The binder covered a patch on the bacterial tRNA methyltransferase TrmO where proline-rich loops met several β-strands. The loops presented rings, exposed backbone and acidic side chains, while the strands contributed a leucine and a tyrosine among charged neighbours.

Target sequence: MNATLTPIGSIETPYTTLEQCPRNTEPDGPLCKLQLHAELSEALLGLEAGRDILILYWFEHVDRTRRRQTSRKSGEYAGIFALRTPNRPNPIGAAVVRIEKIEGTTIYVRGLDCLSGTPLLDIKPARQGEDTAGENVRA

Starting sequence of the 65-residue helical minibinder: SSPFLPIEEAKKQLTEEEIKEAKKEADKIKKRYKKKGIKVSGSLYDAILKSALHMIIEFYKAEKQ

Structure prediction before any mutation:
Amino acid sequence: MNATLTPIGSIETPYTTLEQCPRNTEPDGPLCKLQLHAELSEALLGLEAGRDILILYWFEHVDRTRRRQTSRKSGEYAGIFALRTPNRPNPIGAAVVRIEKIEGTTIYVRGLDCLSGTPLLDIKPARQGEDTAGENVRA
Amino acid sequence: SSPFLPIEEAKKQLTEEEIKEAKKEADKIKKRYKKKGIKVSGSLYDAILKSALHMIIEFYKAEKQ
């Protein structure tokens, strides 16, 4: 049995190199865009500016074979499932972002930490207590 | 839904006052990253400025028309 992910669009950020990418998301950071495939326009019904959403995206340039790492936050040497590192078997980034504006199938948000062109995997309403300041550390 | 333009192309769509406002916003964003312990290199600052110019283009120029 295979679990297959079909990206729902891509993320546009002002970052064209990994060096430019900040190490953390920032709610009041630079403008970024979620560019959804046009055929998904109906799936945006009920979303509006001011809402918080959880987005899932795919870090393409990481070490997927890593099993343990020193946490940048705590300094603890731990298994990668006890950490938020993108260096993991499935490098799924997770961030809670606020919708600044919706224009067609483009959702404007702020402060993402990934390269422009990053695959967008999913969007969910944010729930109380979800970590919006999680550390998505590469290497 | 327009792509992020290079800084010089984005500036062509803005007045000098709007460019000044974008620089102020870029500086605010830089301060937020610094508070989190994130170094803001010249390369990161250029990306921040590009974003700030585009915020004016996408949010404020459309409103003025």
């Amino acid at each position: 049995m295979n679990a297959t992910l079909t990206p729902i669009g891509s993320i546009e950020t002002p970052y064209t190199t990994l060096e430019q990418c900040p190490r953390n998301t920032e709610p009041d950071g630079p403008l970024c865009k979620l560019q959804l495939h046009a055929e998904l326009s109906e799936a945006l019904l009920g979303l509006e500016a001011g809402r918080d959403i959880l987005i899932l995206y795919w870090f393409e340039h990481v070490d997927r074979t890593r099993r343990r790492q020193t946490s940048r936050k705590s300094g603890e040497y731990a298994g990668i499932f006890a950490l938020r590192t993108p260096n993991r078997p499935n490098p799924i980034g997770a961030a809670v972002v606020r919708i600044e504006k919706i224009e067609g199938t483009t959702i404007y948000v702020r402060g993402l930490d990934c390269l422009s062109g990053t695959p967008l995997l999913d969007i969910k309403p944010a729930r109380q207590g979800e970590d919006t300041a999680g550390e998505n550390v590469r290497a | 839904s327009s792509p992020f333009l290079p800084i010089e192309e984005a500036k062509k769509q803005l007045t000098e006052e709007e460019i000044k406002e974008a620089k102020k916003e870029a500086d605010k964003i830089k301060k937020r990253y610094k508070k989190k312990g994130i170094k803001v290199s010249g390369s990161l600052y250029d990306a921040i400025l590009k974003s700030a110019l585009h915020m004016i283009i996408e949010f404020y120029k459309a409103e003025k028309q």

All structures and binding effects described here were computed, and none was measured in a laboratory. Each variant was made by mutating the best binder so far, called the baseline.

Predicted affinity after p.Phe4His/p.Ile38Asn/p.Phe59Leu was greatly reduced. Binder Phe4 had rested on target Glu12, Thr13, Pro14, Leu31 and Lys33, binder Ile38 on target Asn24, and binder Phe59 on target Leu31, Glu100, Lys101 and Tyr108. The variant could not be placed reliably. Lost nonpolar surface was a plausible cause, though no single mutation could be blamed.

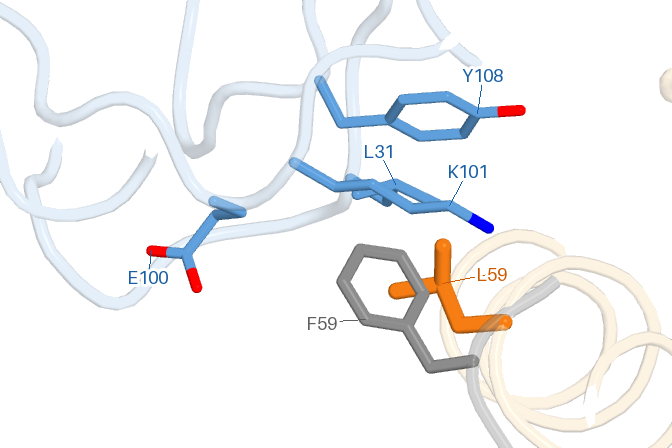
The p.Phe59Leu site, with the old side chain gray, the new one orange, and target Leu31, Glu100, Lys101 and Tyr108 blue. Throughout, dashed lines are the polar contacts of just the one model drawn; some don't hold up in repeat predictions, and the text doesn't count them.

With p.Phe4Lys/p.Arg32Lys/p.Glu58Asn swapped in, the binder ended up far weaker in prediction. A flexible cation replaced the ring in the binder's N-terminal loop. The mutations also removed binder Arg32, which had hydrogen-bonded to the backbone of target Asp28, and binder Glu58, which had bonded to target Tyr108. No trustworthy complex emerged to show what survived.

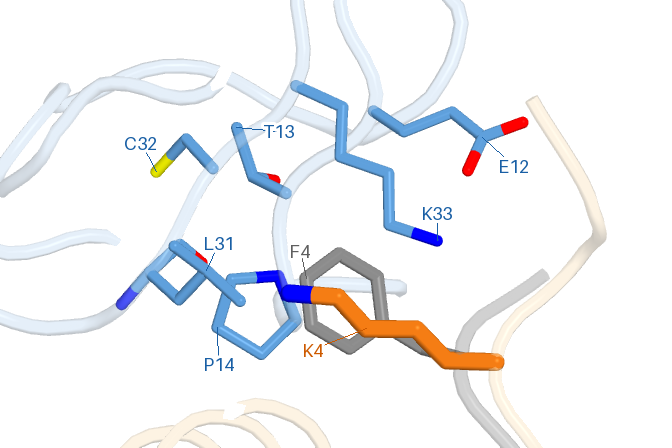
The p.Phe4Lys site, overlaid on the baseline pose, near target Glu12, Pro14, Leu31 and Lys33.

The p.Phe4Tyr/p.Arg32Leu variant was expected to bind less avidly than the baseline. Binder Tyr4 gained a hydrogen bond to the backbone of target Leu31 but stopped packing against that residue and target Lys33. In helix 2, binder Leu32 still touched target Glu26 and Asp28, but its hydrocarbon side chain could not make arginine's hydrogen bond. Either loss may have mattered.

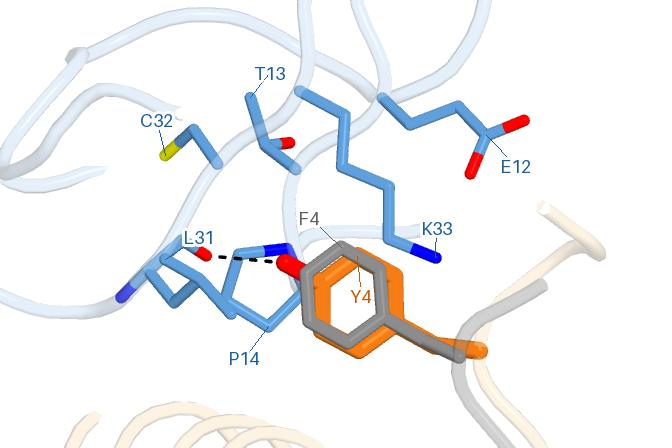
The p.Phe4Tyr mutation beside target Glu12, Thr13, Pro14 and Leu31.

For p.Met55Trp, the computed verdict was detrimental. Binder Met55, in helix 3, had lain against target Leu31, and tryptophan kept that contact while also reaching target Tyr108. However, binder Phe4, Tyr33 and Ile38 lost their packing on target Leu31, Pro30 and Asn24, respectively. The bulky indole may have gained local contact at the expense of the overall fit.

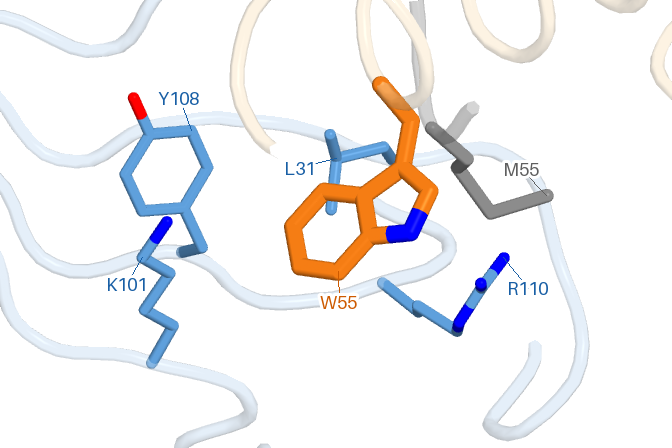
The p.Met55Trp mutation among target Leu31, Lys101, Tyr108 and Arg110.

Following p.Pro3Ala/p.Gln13Leu/p.Glu58Asp, modelled affinity was roughly maintained, and the starting design remained the baseline. Binder position 3 only grazed the target, and position 13 made no lasting contact. Binder Asp58 escaped the like charge of target Glu103 and formed a salt bridge with target Lys33, but lost the hydrogen bond to target Tyr108. With some packing by binder Tyr33 and Ile38 also gone, gains and losses perhaps cancelled.

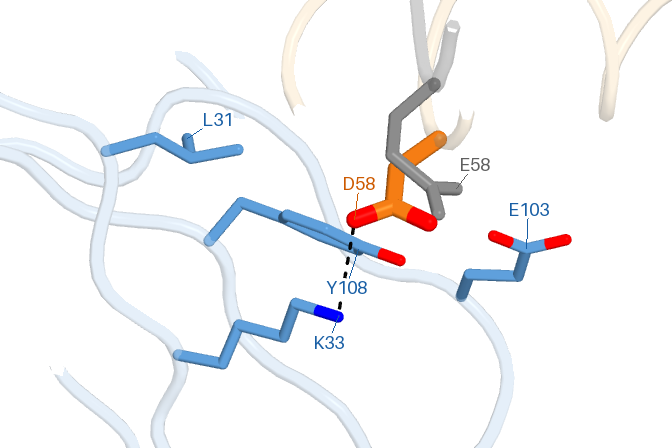
The p.Glu58Asp site with target Leu31, Lys33, Glu103 and Tyr108.

With p.Phe4Trp, predicted binding went down. The larger ring still met target Glu12, Pro14 and Lys33 but no longer Thr13 or Leu31, and binder Glu58 lost its backbone hydrogen bond to target Lys101. This suggested that the site depended on ring shape as well as aromatic character.

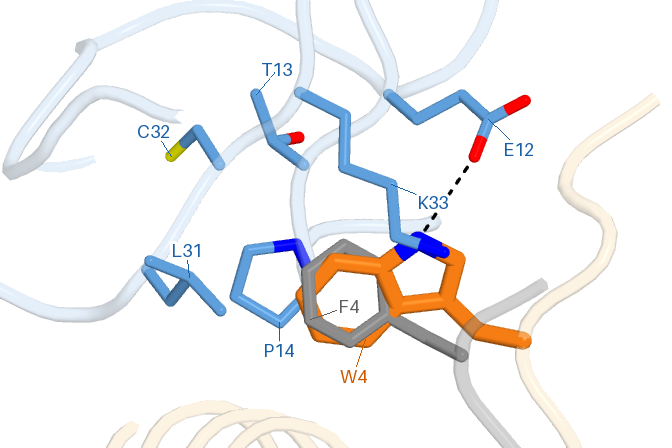
The p.Phe4Trp mutation against target Glu12, Thr13, Pro14, Leu31 and Lys33.

Computed affinity after p.Glu25Lys/p.Ile29Met was sharply reduced. In helix 2, binder Glu25 had formed a salt bridge with target Arg110, and binder Ile29 had covered target Gly29 and Pro30. Charge reversal could have introduced repulsion, and methionine could have altered the packing, but without a dependable bound structure neither idea could be checked.

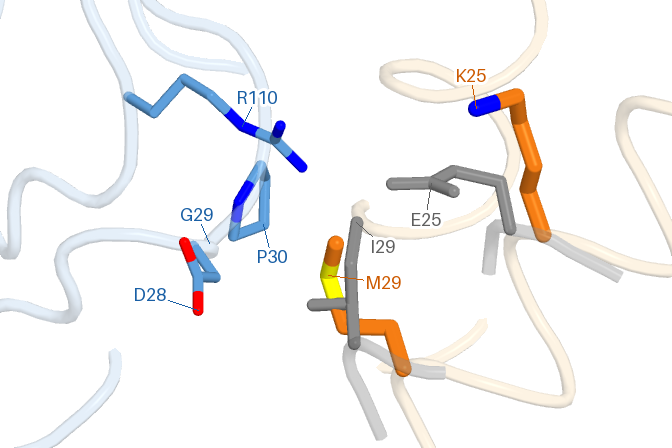
The p.Glu25Lys/p.Ile29Met pair near target Asp28, Gly29, Pro30 and Arg110.

Swapping in p.Met55Gln gave a stronger predicted binder, which became the baseline. Glutamine, similar to methionine in length, preserved the packing on target Leu31, and its amide added a hydrogen bond to target Arg110. That arginine no longer paired with binder Glu25 or sat near the like charge of binder Arg32, and binder Phe4 lost contact with target Leu31. A slim side chain with a polar tip apparently suited this border between nonpolar and charged surface.

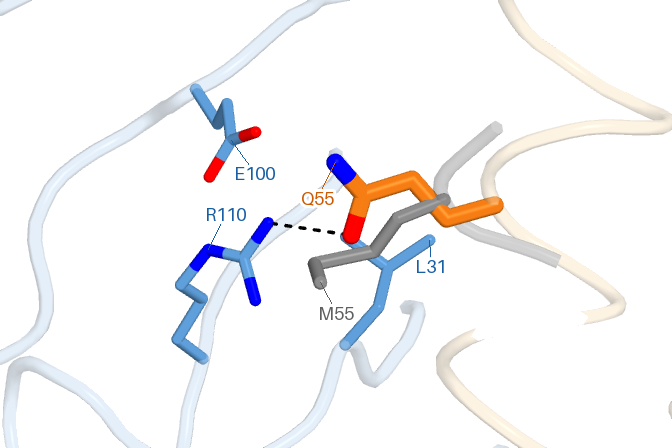
The p.Met55Gln mutation beside target Leu31, Glu100 and Arg110.

The p.Tyr33Ile variant was predicted to bind far less avidly than this baseline. Binder Tyr33 had reached from helix 2 to target Glu26 and Gly29, whereas isoleucine only brushed Glu26. The short, branched side chain probably could not span the gap to the target loop. A new salt bridge between binder Glu58 and target Lys33 did not compensate.

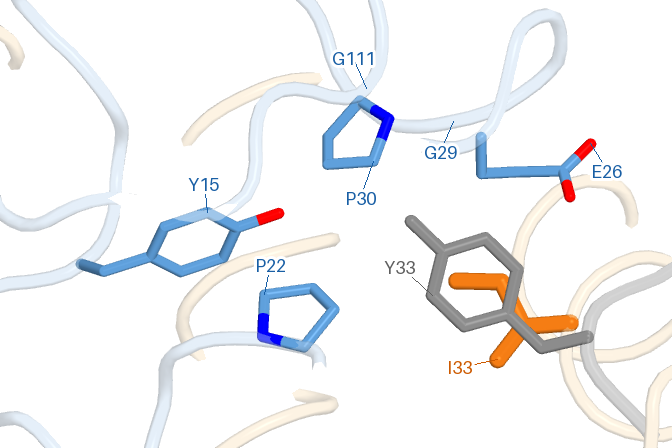
The p.Tyr33Ile site with target Pro22, Glu26, Gly29 and Pro30.

For p.Ser1Trp/p.Leu44Tyr, the modelled effect was strongly detrimental. Binder position 1 exchanged hydrogen bonds to target Lys33 and Gln35 for packing on Glu12 and Gln35. Binder Tyr44 settled on target Tyr15 and Pro22, which leucine had scarcely reached, but binder Ile29 came away from target Gly29 and Pro30. Which mutation carried the cost was unresolved.

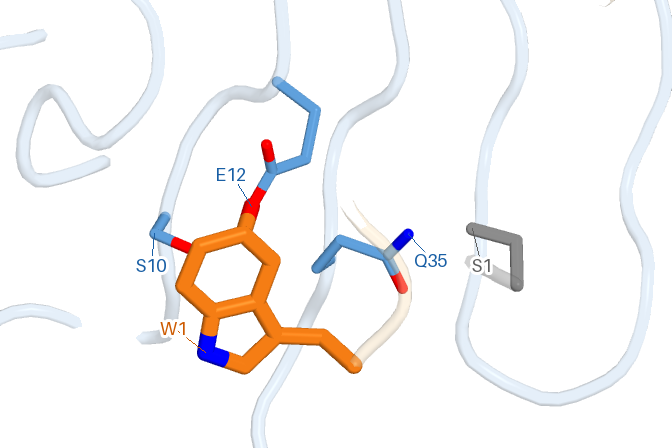
The p.Ser1Trp site near target Ser10, Glu12 and Gln35, with the old binder overlaid on the new pose.

Following p.Glu58Asp alone, predicted affinity held near the baseline, and the mutation was not kept. The shorter acid again avoided target Glu103 and paired with target Lys33, this time retaining the hydrogen bond to target Tyr108. Binder His54 lost its own hydrogen bond to that lysine, so one partner may simply have replaced another.

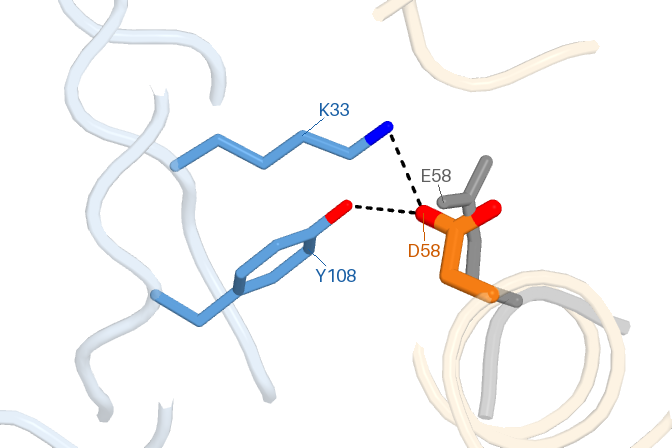
The p.Glu58Asp mutation with target Lys33 and Tyr108.

With p.Leu44Phe/p.Phe59Tyr, computed binding went up, and both helix 3 mutations were carried forward. Binder Phe44 packed against target Tyr15 and Pro22, whose rings offered natural partners for an aromatic face. Binder Tyr59 hydrogen-bonded to target Glu100 and stayed against Lys101, although its packing on target Leu31, Glu100 and Tyr108 dropped away in this model. Either mutation, or both, could have supplied the gain.

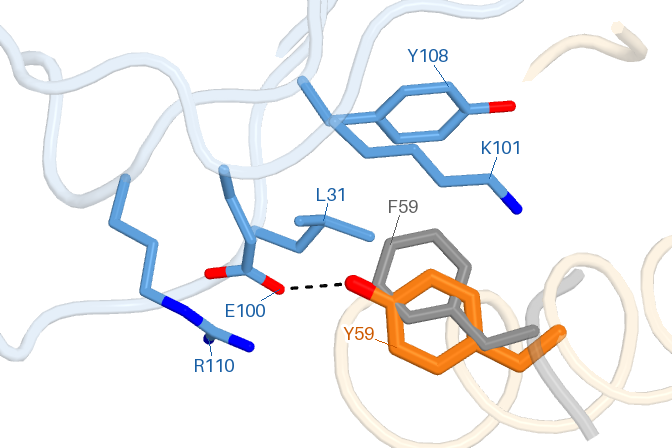
The p.Phe59Tyr mutation among target Leu31, Glu100, Lys101 and Tyr108.

Modelled affinity after p.Ile29Met was greatly reduced. Methionine covered target Gly29 and Pro30 just as isoleucine had, so the local contacts did not explain the drop. Farther away, target Lys33 lost hydrogen bonds with binder Ser1 and His54 and gained a salt bridge with binder Glu58.

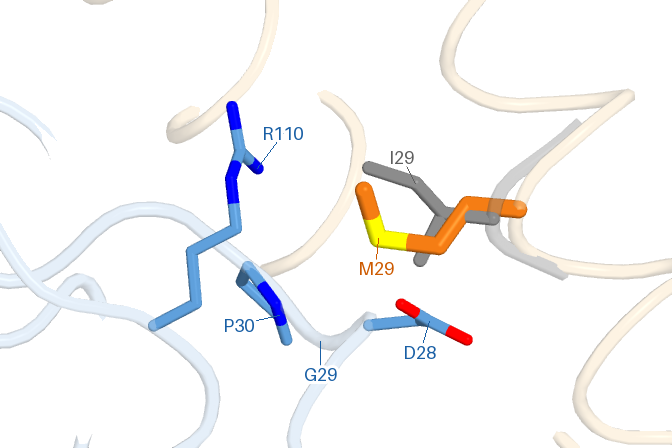
The p.Ile29Met site beside target Asp28, Gly29, Pro30 and Arg110.

With p.Arg32Tyr swapped in, the design was predicted to bind much like the baseline, which was retained. Binder Arg32 had leaned on target Asp28. Tyrosine did likewise and added packing and a hydrogen bond with target Glu26. These additions perhaps only offset the removal of a positive charge beside an acidic loop.

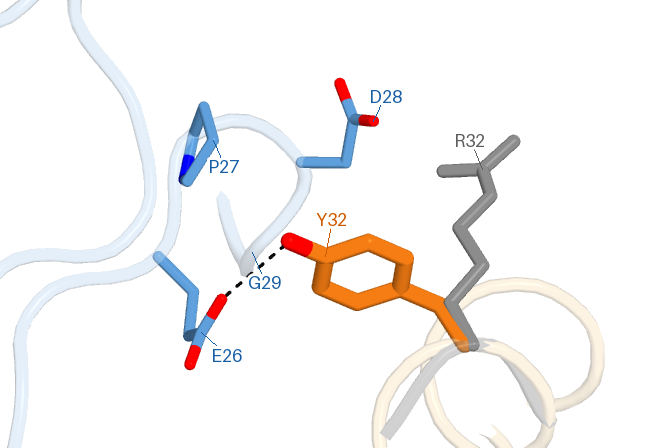
The p.Arg32Tyr mutation along target Glu26, Pro27, Asp28 and Gly29.

The p.Ile29Met/p.His54Asn/p.Glu58Asp variant was expected to bind more avidly, and it became the baseline. Binder Met29 stayed on target Gly29 and Pro30. Binder Asn54 gave up histidine's hydrogen bond to target Lys33, while binder Asp58 formed a salt bridge with that lysine, kept its hold on target Tyr108 and avoided target Glu103. Binder Arg32 also gained a salt bridge with target Asp28.

On their own, p.Ile29Met had been very unfavorable and p.Glu58Asp neutral on an earlier baseline. Removing the histidine may have left the lysine free for aspartate, but p.His54Asn was never isolated, and the contacts did not reveal why methionine was now tolerated.

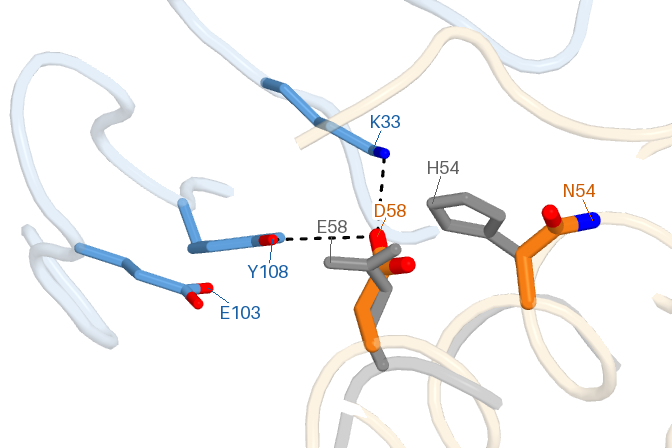
The p.His54Asn/p.Glu58Asp pair near target Lys33, Glu103 and Tyr108.

For p.Phe4Arg/p.Lys50Met, the predicted verdict was severely detrimental. Binder Phe4 and Lys50 had both pressed on target Pro14, with the lysine also hydrogen-bonding to its backbone. Methionine's side chain could not donate that bond, and arginine put a charge where a phenyl ring had fitted. Both were plausible causes, but no binding arrangement was credible enough to inspect.

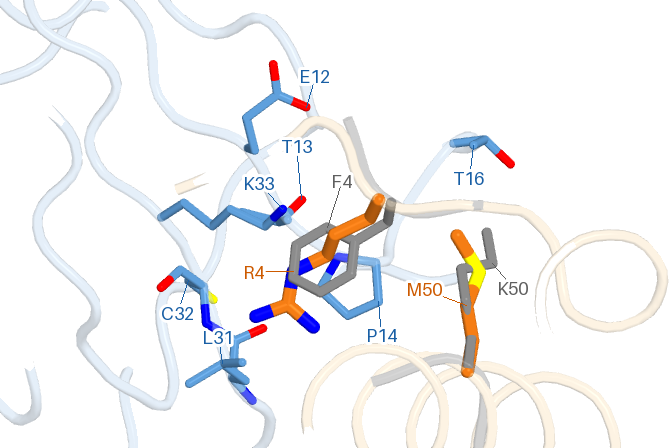
The p.Phe4Arg/p.Lys50Met pair, overlaid on the baseline pose, near target Glu12, Pro14, Thr16 and Leu31.

Following p.Lys36Trp/p.Ser51Leu, computed affinity decreased steeply relative to the baseline. Binder Lys36 had formed salt bridges with target Glu26 and Asp28, which tryptophan could not reproduce. The small binder Ser51 had fitted against target Pro14 and Pro30 and hydrogen-bonded to the backbone of target Leu31, so leucine may have crowded that space. The variant's placement was too uncertain to confirm either explanation.

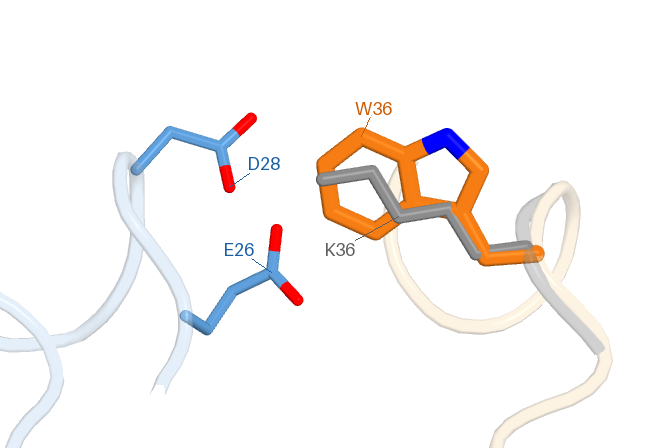
The p.Lys36Trp site, overlaid on the baseline pose, with target Glu26 and Asp28.

With p.Phe4Tyr alone, predicted binding went down sharply. Tyrosine made hydrogen bonds to the backbone of target Leu31 and Cys32 but lost phenylalanine's packing on both, and binder Asp58 lost its hydrogen bond to target Tyr108. The new bonds probably did not repay the cost of accommodating a hydroxyl and stripping away its water.

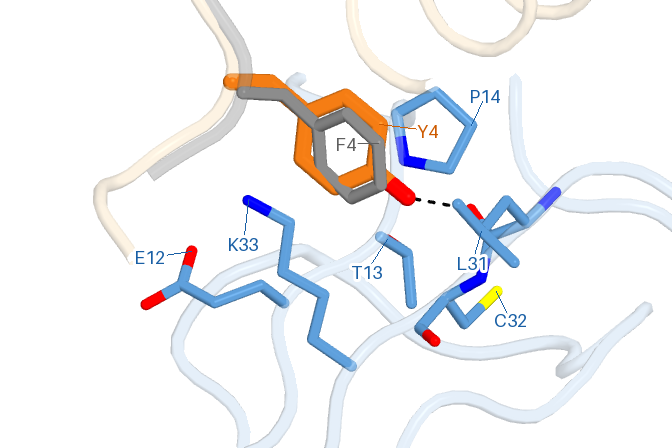
The p.Phe4Tyr mutation beside target Pro14, Leu31, Cys32 and Lys33.

Expected affinity after p.Lys28Glu was essentially unchanged, and the mutation was not adopted. Neither side chain at this helix 2 position engaged the target consistently, which probably explained why a charge reversal was tolerated, even though binder Arg32 lost its hydrogen bond to the backbone of target Asp28.

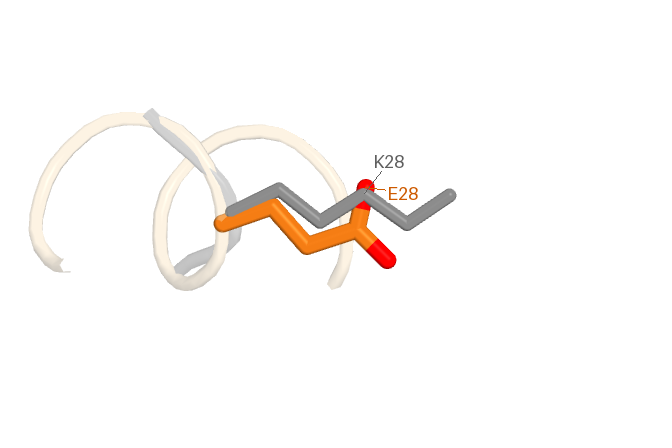
The p.Lys28Glu site, with no target residue close enough to be drawn.

The best design overall carried p.Ile29Met/p.Leu44Phe/p.His54Asn/p.Met55Gln/p.Glu58Asp/p.Phe59Tyr. It was predicted to bind far better than the starting design, and its interface was modelled with confidence.

Final sequence: SSPFLPIEEAKKQLTEEEIKEAKKEADKMKKRYKKKGIKVSGSFYDAILKSALNQIIDYYKAEKQ

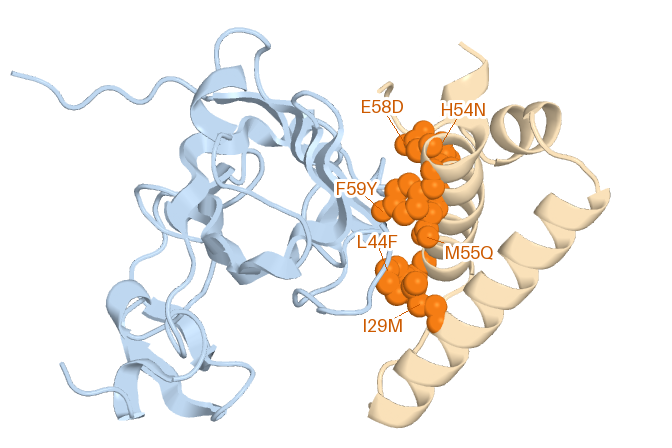
The whole final complex, with the target pale blue, the binder pale orange and the side chains that differ from the start as orange spheres.

Taken together, the predictions favored phenylalanine at binder position 4, against target Pro14 and Leu31, and tyrosine over isoleucine at position 33, beside target Glu26. At binder position 55 they favored glutamine, which lay on target Leu31 while bonding to Arg110 and gave the only gain traced to a single mutation. Binder Phe44 and Tyr59 were supported as a pair, placing one ring on target Tyr15 and Pro22 and another within hydrogen-bonding reach of target Glu100. Binder Asp58, facing target Lys33, was favored only together with binder Met29 and Asn54.

The preferred model also kept positive side chains at binder positions 32 and 36 beside the acidic target loop, although tyrosine served about as well at 32, and it kept binder Lys50 and the small Ser51 bonded to target backbone. Evidence for positions 36, 50 and 51 came only from combined mutations. The predictions argued against enlarging binder Phe4 or making it polar, against a bulky ring at position 55, and against accepting a new contact at the price of established packing.